# Reshaping a nanobody against a NifB/NifX family protein

The target was a NifB/NifX family molybdenum-iron cluster-binding protein from Desulfobulbus, or possibly one domain of it. Its site combined a helix face, strand residues and loops rich in aspartate.

Target sequence: MKIAFTVAGTDMSAAIDPRFGRCFGFLIYNLDDDTFAMHENKNREAAHGAGIQSAESLVRSGAQAVITGQCGPKAFQVLRTAGIKIFATTATGVADALTLYRQGRLPEISAPHAQGRGR

Starting nanobody, 123 residues: QVQLQESGGGLVQAGGSLRLSCAASGRTGILNLMGWFRQAPGKEREFVTAISMGGGRTNYADSVKGRFTISRDNAKNTAYLQMNSLKPEDTAVYYCAGGWGNTLTRESEVNYWGQGTQVTVSS

Computed backbone of the complex, before any changes:
Amino acid sequence: MKIAFTVAGTDMSAAIDPRFGRCFGFLIYNLDDDTFAMHENKNREAAHGAGIQSAESLVRSGAQAVITGQCGPKAFQVLRTAGIKIFATTATGVADALTLYRQGRLPEISAPHAQGRGR
Amino acid sequence: QVQLQESGGGLVQAGGSLRLSCAASGRTGILNLMGWFRQAPGKEREFVTAISMGGGRTNYADSVKGRFTISRDNAKNTAYLQMNSLKPEDTAVYYCAGGWGNTLTRESEVNYWGQGTQVTVSS
Repeated sequence: MKIAFTVAGTDMSAAIDPRFGRCFGFLIYNLDDDTFAMHENKNREAAHGAGIQSAESLVRSGAQAVITGQCGPKAFQVLRTAGIKIFATTATGVADALTLYRQGRLPEISAPHAQGRGR
Repeated sequence: QVQLQESGGGLVQAGGSLRLSCAASGRTGILNLMGWFRQAPGKEREFVTAISMGGGRTNYADSVKGRFTISRDNAKNTAYLQMNSLKPEDTAVYYCAGGWGNTLTRESEVNYWGQGTQVTVSS
């Protein structure tokens, strides 16, 4: 099972990027073997539609969940339609967010956050 | 800020067993991997074993396969090294190691070191 984090770095020492659509990158973590890969978010610079484009990129990654700070309504719709669960975190680091996720302590987002750029 | 503290080292006769523990404290969630390296007198420090956070991956140096077993208790933030069928060539200082990357088989991949514990295997 693979899950994604929105990140501002390249490894498990990275900070969470609270933005979904305009985050620096996605860290795809494999829960089965504890391996990971970071993919730079090339959509973060888009004039429009960063949330939708980032969500579509994440759908292609094979992740079944995403952990992020906030998620805008258009990105939320794309992710939910694809069956990707969305979890909110206020943790500052990826490692802390992963620990909370494993403990079942991250709330699942059931509605989008208010409209914001790259969210 | 992770601190690693080893325990369980000592003197044992060849063929005997020891169990090492490595307790982690501080920001332990960053430790995607924990493991051991060892340094025998006059030699470079070498990889012994590592285990991933979820326990889904273990790796062993060829020289210890079948004799050593690594395990990890994340509730206690502790890794254990069960060493069986010990040989005089296992005599070394054993260092707990922690890392936030995908691999922990080379010194360059270690982000945190313990202070080391002496294991001496007499013939």

Residues are numbered sequentially along each chain, without an antibody numbering scheme. All structures, and every gain, loss or tie in binding, were computed rather than measured. Each candidate was made from and compared with the baseline, the best design so far, and its swaps were discarded unless stated otherwise.

## 1. N32F/R106S

In the binder's CDR1, Asn32 touched target Met12 and hydrogen-bonded to target Tyr29 and the Asp34 backbone. Binder Arg106, in CDR3, had no consistent contact. According to the prediction, N32F/R106S bound far worse than the baseline. No reliable pose emerged, and neither swap could be blamed individually.

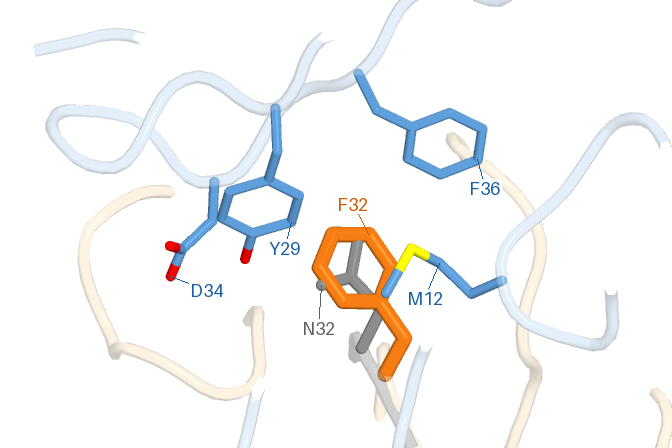
N32F beside target Met12, Tyr29, Asp34 and Phe36, with the old side chain gray, the new one orange and target residues blue. Only one of the repeated predictions is pictured each time, with dashes for its possible hydrogen bonds; the description keeps to bonds found in a majority of the models.

## 2. I30V/N102L

Binder Ile30 (CDR1) rested against target Ser13 and Ala95, while binder Asn102 (CDR3) touched target Phe36 and hydrogen-bonded to its backbone. The predicted effect of I30V/N102L was strongly detrimental, and placement became uncertain. Leucine cannot make a side-chain hydrogen bond, which may have mattered, although the shorter valine could also have contributed.

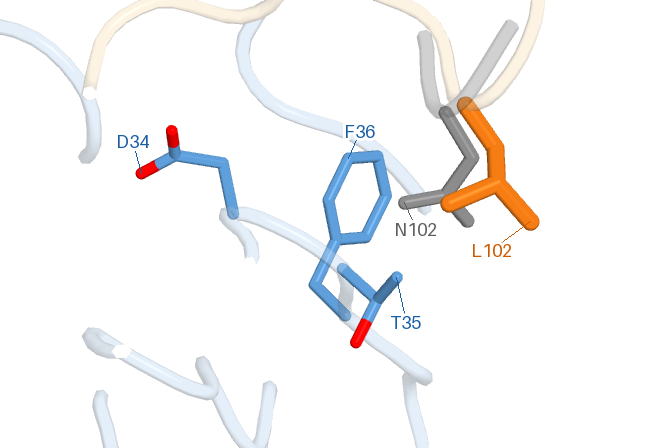
N102L beside target Asp34, Thr35 and Phe36.

## 3. G29T/G56A

Binder Gly29 (CDR1) grazed target Ala95 and Thr99, and binder Gly56 (CDR2) grazed target Asp32 and Asp34. For G29T/G56A, predicted binding improved, and it became the baseline.

The threonine met target Ala95 and Thr99 and hydrogen-bonded to Asp96, which lost its salt bridge with binder Arg27. The alanine touched target Asp33, and the binder backbone at 55 and 56 bonded to target Asp34. Small side chains plausibly filled unused space, though the credit could not be divided.

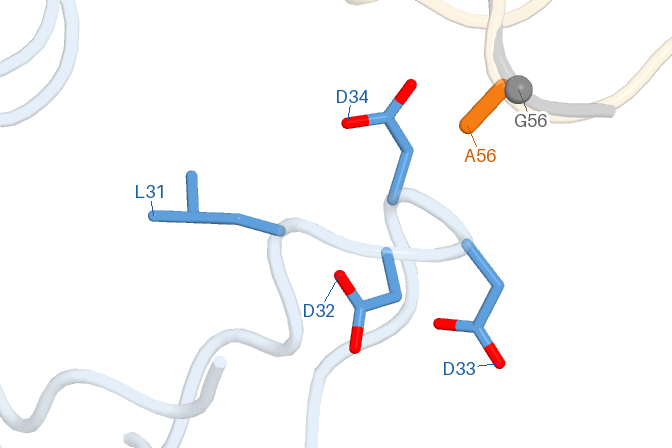
G56A beside target Leu31, Asp32, Asp33 and Asp34.

## 4. L31I

Binder Leu31, in CDR1, made no lasting contact with the target. The computed verdict on L31I was an impairment. Isoleucine made no lasting contact either, so the interface did not explain the loss. Branching nearer the backbone may have altered the loop's shape.

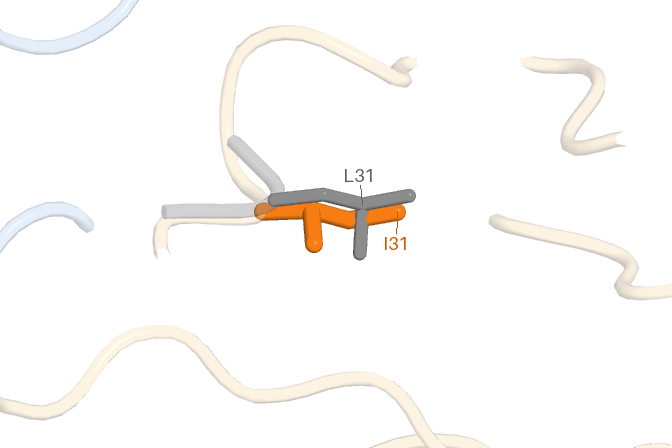
L31I, with no target residue close enough to be drawn.

## 5. S52A/G55P

In the binder's CDR2, the Ser52 side chain and Gly55 backbone both hydrogen-bonded to target Asp34. S52A/G55P was predicted to bind far worse than the baseline and could not be placed reliably. Alanine lacks a hydroxyl and proline a backbone NH, so both probably withdrew donors from the carboxylate.

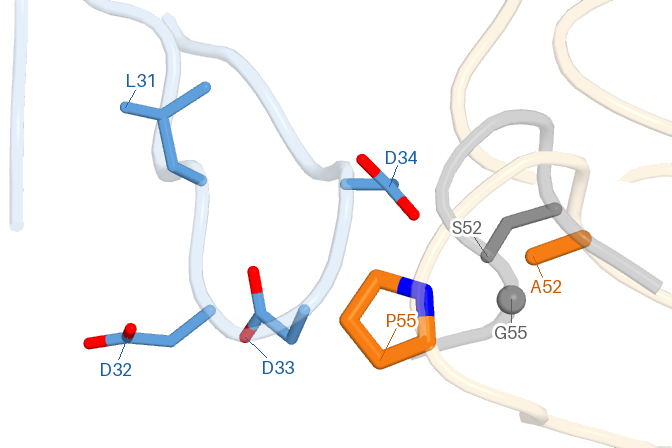
S52A/G55P beside target Leu31, Asp32, Asp33 and Asp34.

## 6. M53E/A56R

Binder Met53 (CDR2) brushed target Asp34, Leu98 and Arg102. Binder Ala56 touched target Asp33 and bonded through its backbone to Asp34. The modelled effect of M53E/A56R on binding was strongly detrimental.

The glutamate formed a salt bridge with target Arg102 but sat near the negative Asp34. The new arginine lay along target Asp32 to Asp34 and bonded to the Leu31 backbone, but approached the positive Arg102. Binder Asn32 also lost its bond to the target backbone. Repulsion may have outweighed the added contacts.

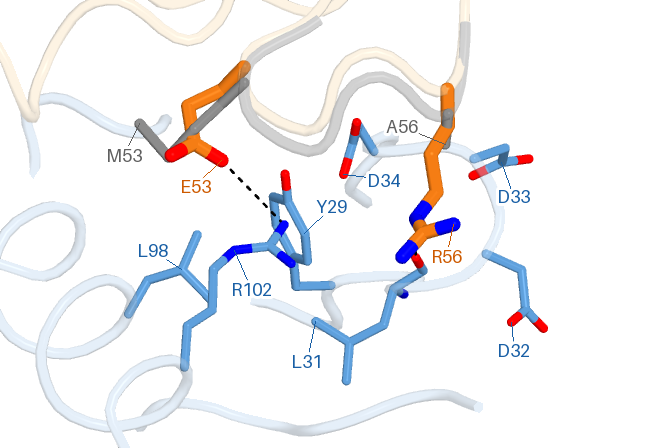
M53E/A56R beside target Leu31, Asp32, Asp33, Asp34, Leu98 and Arg102.

## 7. G54N

Binder Gly54, in CDR2, hydrogen-bonded to target Asp34 through its backbone. With G54N, binding was expected to improve, and the swap joined the baseline.

Asparagine kept that bond, lay against Asp34 and added bonds to the backbone of target Leu31 and Asp32. The binder's backbone bonding to Asp34 shifted from positions 55 and 56 to 53. A neutral amide, able to donate and accept hydrogen bonds, apparently suited this polar loop.

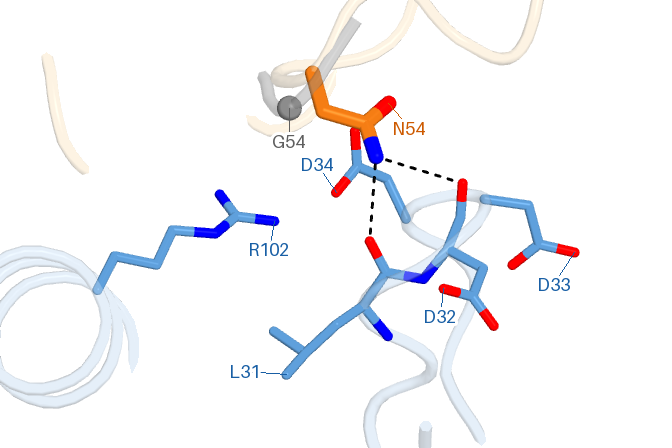
G54N beside target Leu31, Asp32, Asp33, Asp34 and Arg102.

## 8. T29Y/S52R

Binder Thr29 lay against the target helix and hydrogen-bonded to Asp96, while binder Ser52 bonded to target Asp34. The prediction for T29Y/S52R was a large impairment, with no dependable pose. Either bulky replacement could have crowded a space that had held a small hydroxyl side chain.

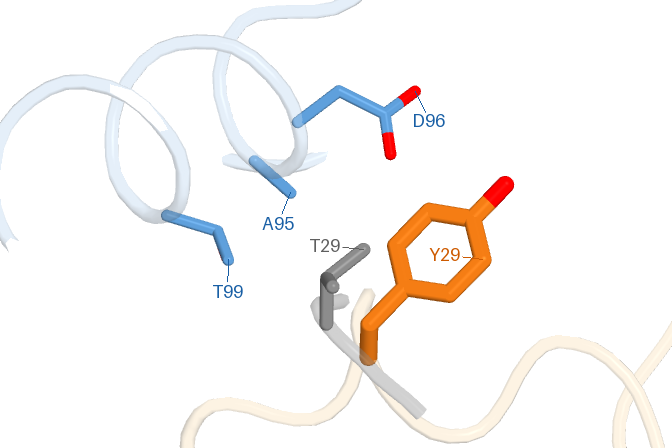
T29Y beside target Ala95, Asp96 and Thr99.

## 9. W100F

Binder Trp100 (CDR3) covered target Asp11, Met12 and Ser13, with a backbone-to-backbone hydrogen bond to Met12. According to the prediction, W100F bound worse than the baseline. Phenylalanine kept the bond but lost the packing against Met12, and binder Asn54 released target Asp32. Despite small contact gains elsewhere, the smaller ring probably covered this loop less well.

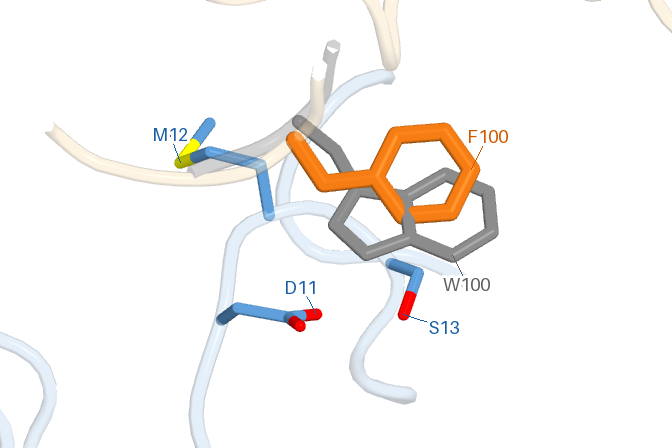
W100F beside target Asp11, Met12 and Ser13.

## 10. T29I/G55L

Binder Thr29 touched target Ala95 and Thr99 and bonded to Asp96, while binder Gly55 now only skimmed target Asp34. The computed effect of T29I/G55L was strongly detrimental, leaving the complex poorly defined. Losing the hydroxyl, or forcing leucine into a turn that may need glycine, could each have been responsible.

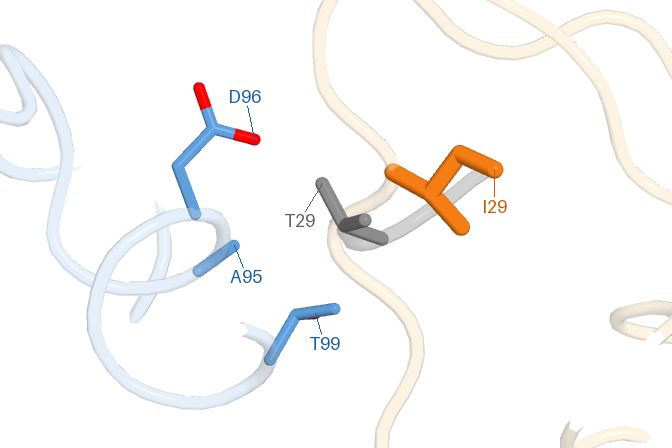
T29I beside target Ala95, Asp96 and Thr99.

## 11. N32S/R57W

Binder Asn32 bonded to target Tyr29 and the Asp34 backbone. Binder Arg57 (CDR2) bonded to the backbone of target Asp33 and Asp34 and touched Asp33 and Thr35. For N32S/R57W, predicted binding deteriorated sharply, and no trustworthy pose remained. Serine may have been too short, or tryptophan a poor substitute for arginine's flexible donors.

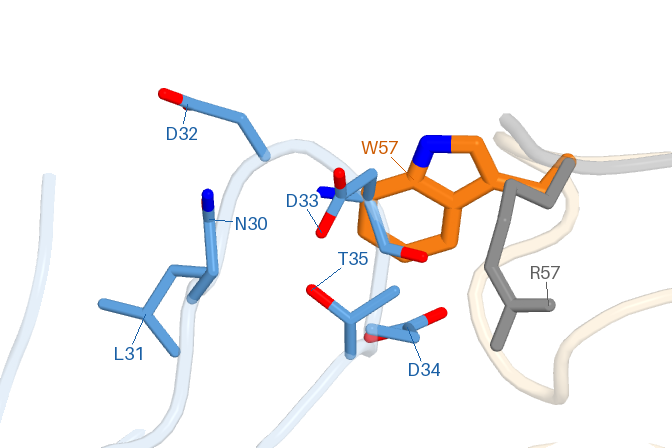
R57W, laid onto the earlier design's pose, beside target residues including Asp33, Asp34 and Thr35.

## 12. N32L/G101S

Binder Asn32 touched target Met12 alongside its bonds to Tyr29 and Asp34, and binder Gly101 (CDR3) grazed target Phe36. In the model, N32L/G101S was roughly a wash, so the baseline stood.

Leucine nestled against target Tyr29, Asp34 and Phe36, serine remained marginal, and binder Trp100 lost its packing against target Met12. Nonpolar contact seemed able to stand in for the asparagine's hydrogen bonds.

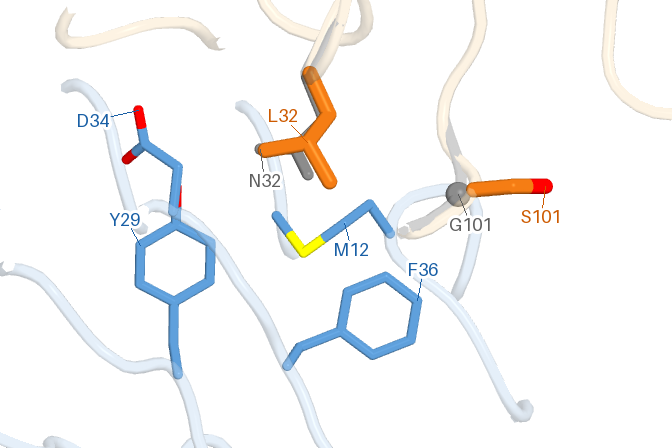
N32L/G101S beside target Met12, Tyr29, Asp34 and Phe36.

## 13. N32F/S52T

Binder Asn32 still engaged target Met12, Tyr29 and Asp34, and binder Ser52 bonded to Asp34. N32F/S52T was predicted to bind better than the baseline and replaced it.

Phenylalanine contacted target Met12, Tyr29, Asp34 and Phe36, while threonine preserved the bond to Asp34. Binder Asn54 now bonded to target Arg102, although binder Thr29 and Ile30 lost some packing. The ring plausibly suited this largely nonpolar patch. Its poor showing in candidate 1 may therefore have reflected R106S or the different neighboring residues.

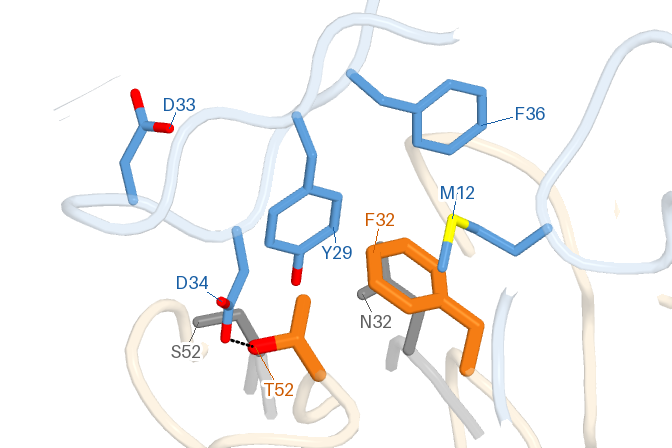
N32F/S52T beside target Met12, Tyr29, Asp33, Asp34 and Phe36.

## 14. F32N/A56R

Binder Phe32 spanned target Met12, Tyr29, Asp34 and Phe36. Binder Ala56 touched target Asp33 and Asp34, bonding to the latter through its backbone. The predicted effect of F32N/A56R was strongly detrimental.

Asparagine regained its earlier bonds, but arginine merely brushed target Asp32. Binder Thr52 lost its bond to target Asp34, and binder Asn54 moved from target Arg102 to Asp34. Both the missing ring and a disturbed CDR2 probably counted.

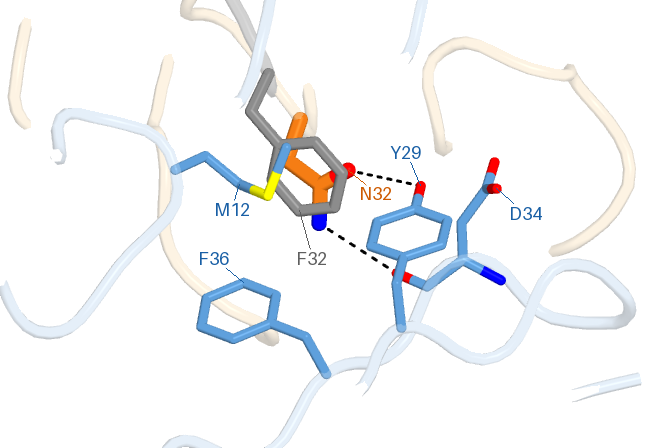
F32N beside target Met12, Tyr29, Asp34 and Phe36.

## 15. F32L

Binder Phe32 lay among target Met12, Tyr29, Asp34 and Phe36. With F32L alone, modelled binding deteriorated sharply.

Leucine reached only Tyr29 and Phe36. Some CDR1 packing returned, but binder Asn54, Ala56 and Trp100 lost hydrogen bonds to target Arg102, Asp34 and Met12, respectively. The ring appeared to support the wider interface. Leucine's tie in candidate 12 had been against asparagine, in a different background.

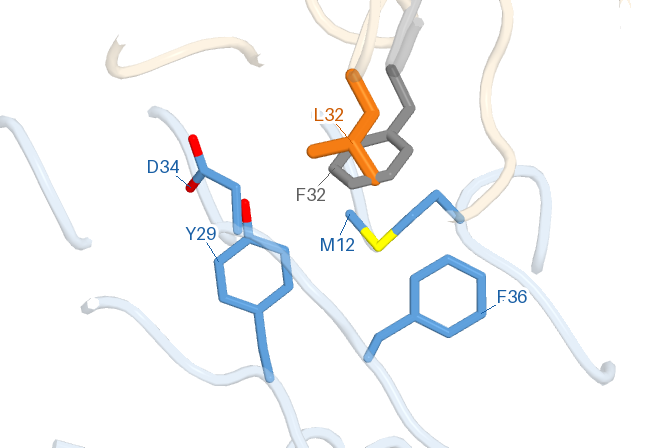
F32L beside target Met12, Tyr29, Asp34 and Phe36.

## 16. A56Y/N102D

Binder Ala56 sat against target Asp33 and Asp34, and binder Asn102 bonded to the backbone of target Phe36. The computed verdict on A56Y/N102D was a large impairment, without a credible pose. Tyrosine may have been too bulky, while aspartate removed an amide donor and brought negative charge to an acidic site.

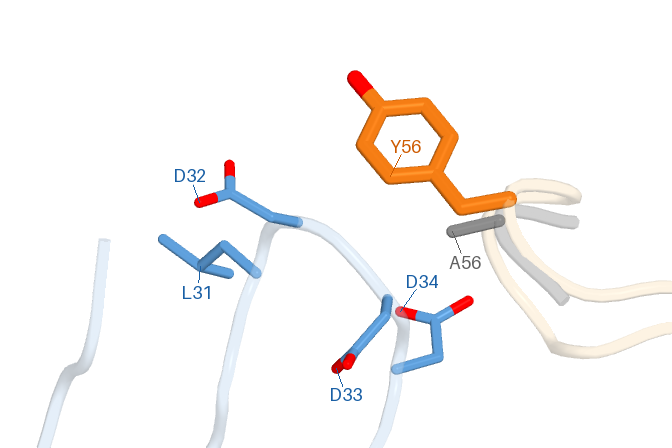
A56Y beside target Leu31, Asp32, Asp33 and Asp34.

## 17. T52V/N54D

Binder Thr52 hydrogen-bonded to target Asp34, and binder Asn54 to target Arg102. According to the prediction, T52V/N54D bound far worse than the baseline, and its position was unresolved. Both swaps preserved shape, pointing to chemistry as the likely cause. Valine lacked the hydroxyl, and aspartate, though complementary to Arg102, risked repulsion from Asp34.

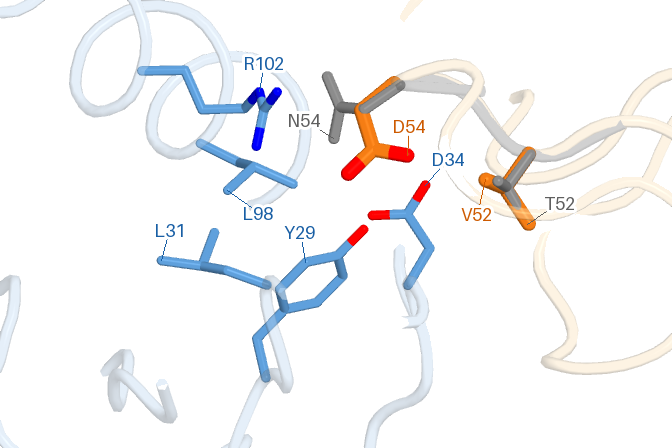
T52V/N54D, laid onto the earlier design's pose, beside target residues including Leu31, Asp34 and Arg102.

## 18. F32L/N102M

Binder Phe32 and Asn102 both touched target Phe36, the asparagine also bonding to its backbone. The modelled effect of F32L/N102M was strongly detrimental, and no convincing pose was found. F32L had already been costly alone, so methionine's share was unclear, though it could not supply the amide's bond.

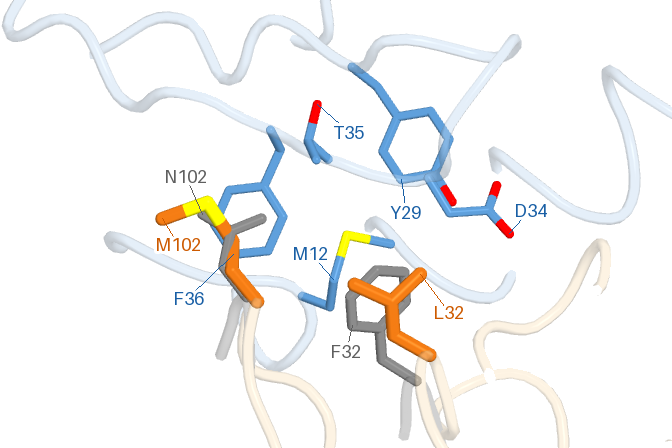
F32L/N102M beside target Met12, Tyr29, Asp34, Thr35 and Phe36.

## The final design and what the target wants

Candidate 13 was the best overall, carrying G29T/N32F/S52T/G54N/G56A. It was predicted to bind far better than the starting nanobody, with a confidently modelled interface.

Final sequence: QVQLQESGGGLVQAGGSLRLSCAASGRTTILFLMGWFRQAPGKEREFVTAITMNGARTNYADSVKGRFTISRDNAKNTAYLQMNSLKPEDTAVYYCAGGWGNTLTRESEVNYWGQGTQVTVSS

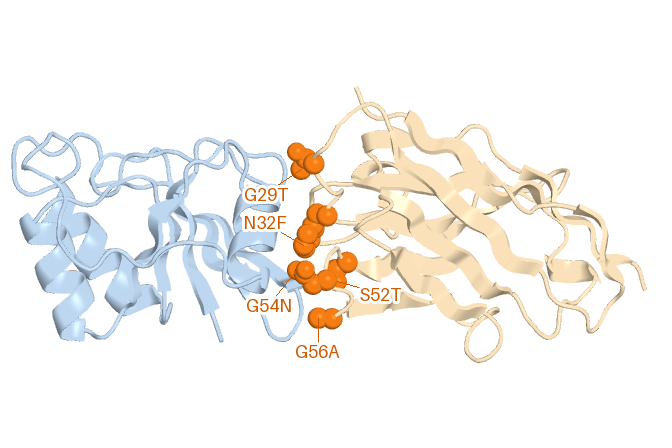
The whole final complex, with the target pale blue, the binder pale orange and side chains that differ from the start as orange spheres.

The predictions favored a CDR2 that surrounded target Asp34 with hydrogen-bond donors. That meant a small hydroxyl side chain at binder position 52, alanine at 56, and Arg57 reaching the target backbone. A neutral amide at 54 engaged target Arg102, while binder Met53 rested on target Ala95 and Leu98.

They also favored large aromatics: phenylalanine at binder position 32 against target Met12, Tyr29 and Phe36, and tryptophan at 100 over target Met12 and Ser13. At the edges, binder Thr29 bonded to target Asp96, and binder Asn102 to the backbone of target Phe36.

The clearest changes to avoid, each tested singly, were F32L, W100F and L31I. Paired swaps argued more tentatively against bulk at binder positions 29, 52, 55 and 56, negative charge at 53, 54 and 102, and loss of the donors at 52, 57 and 102.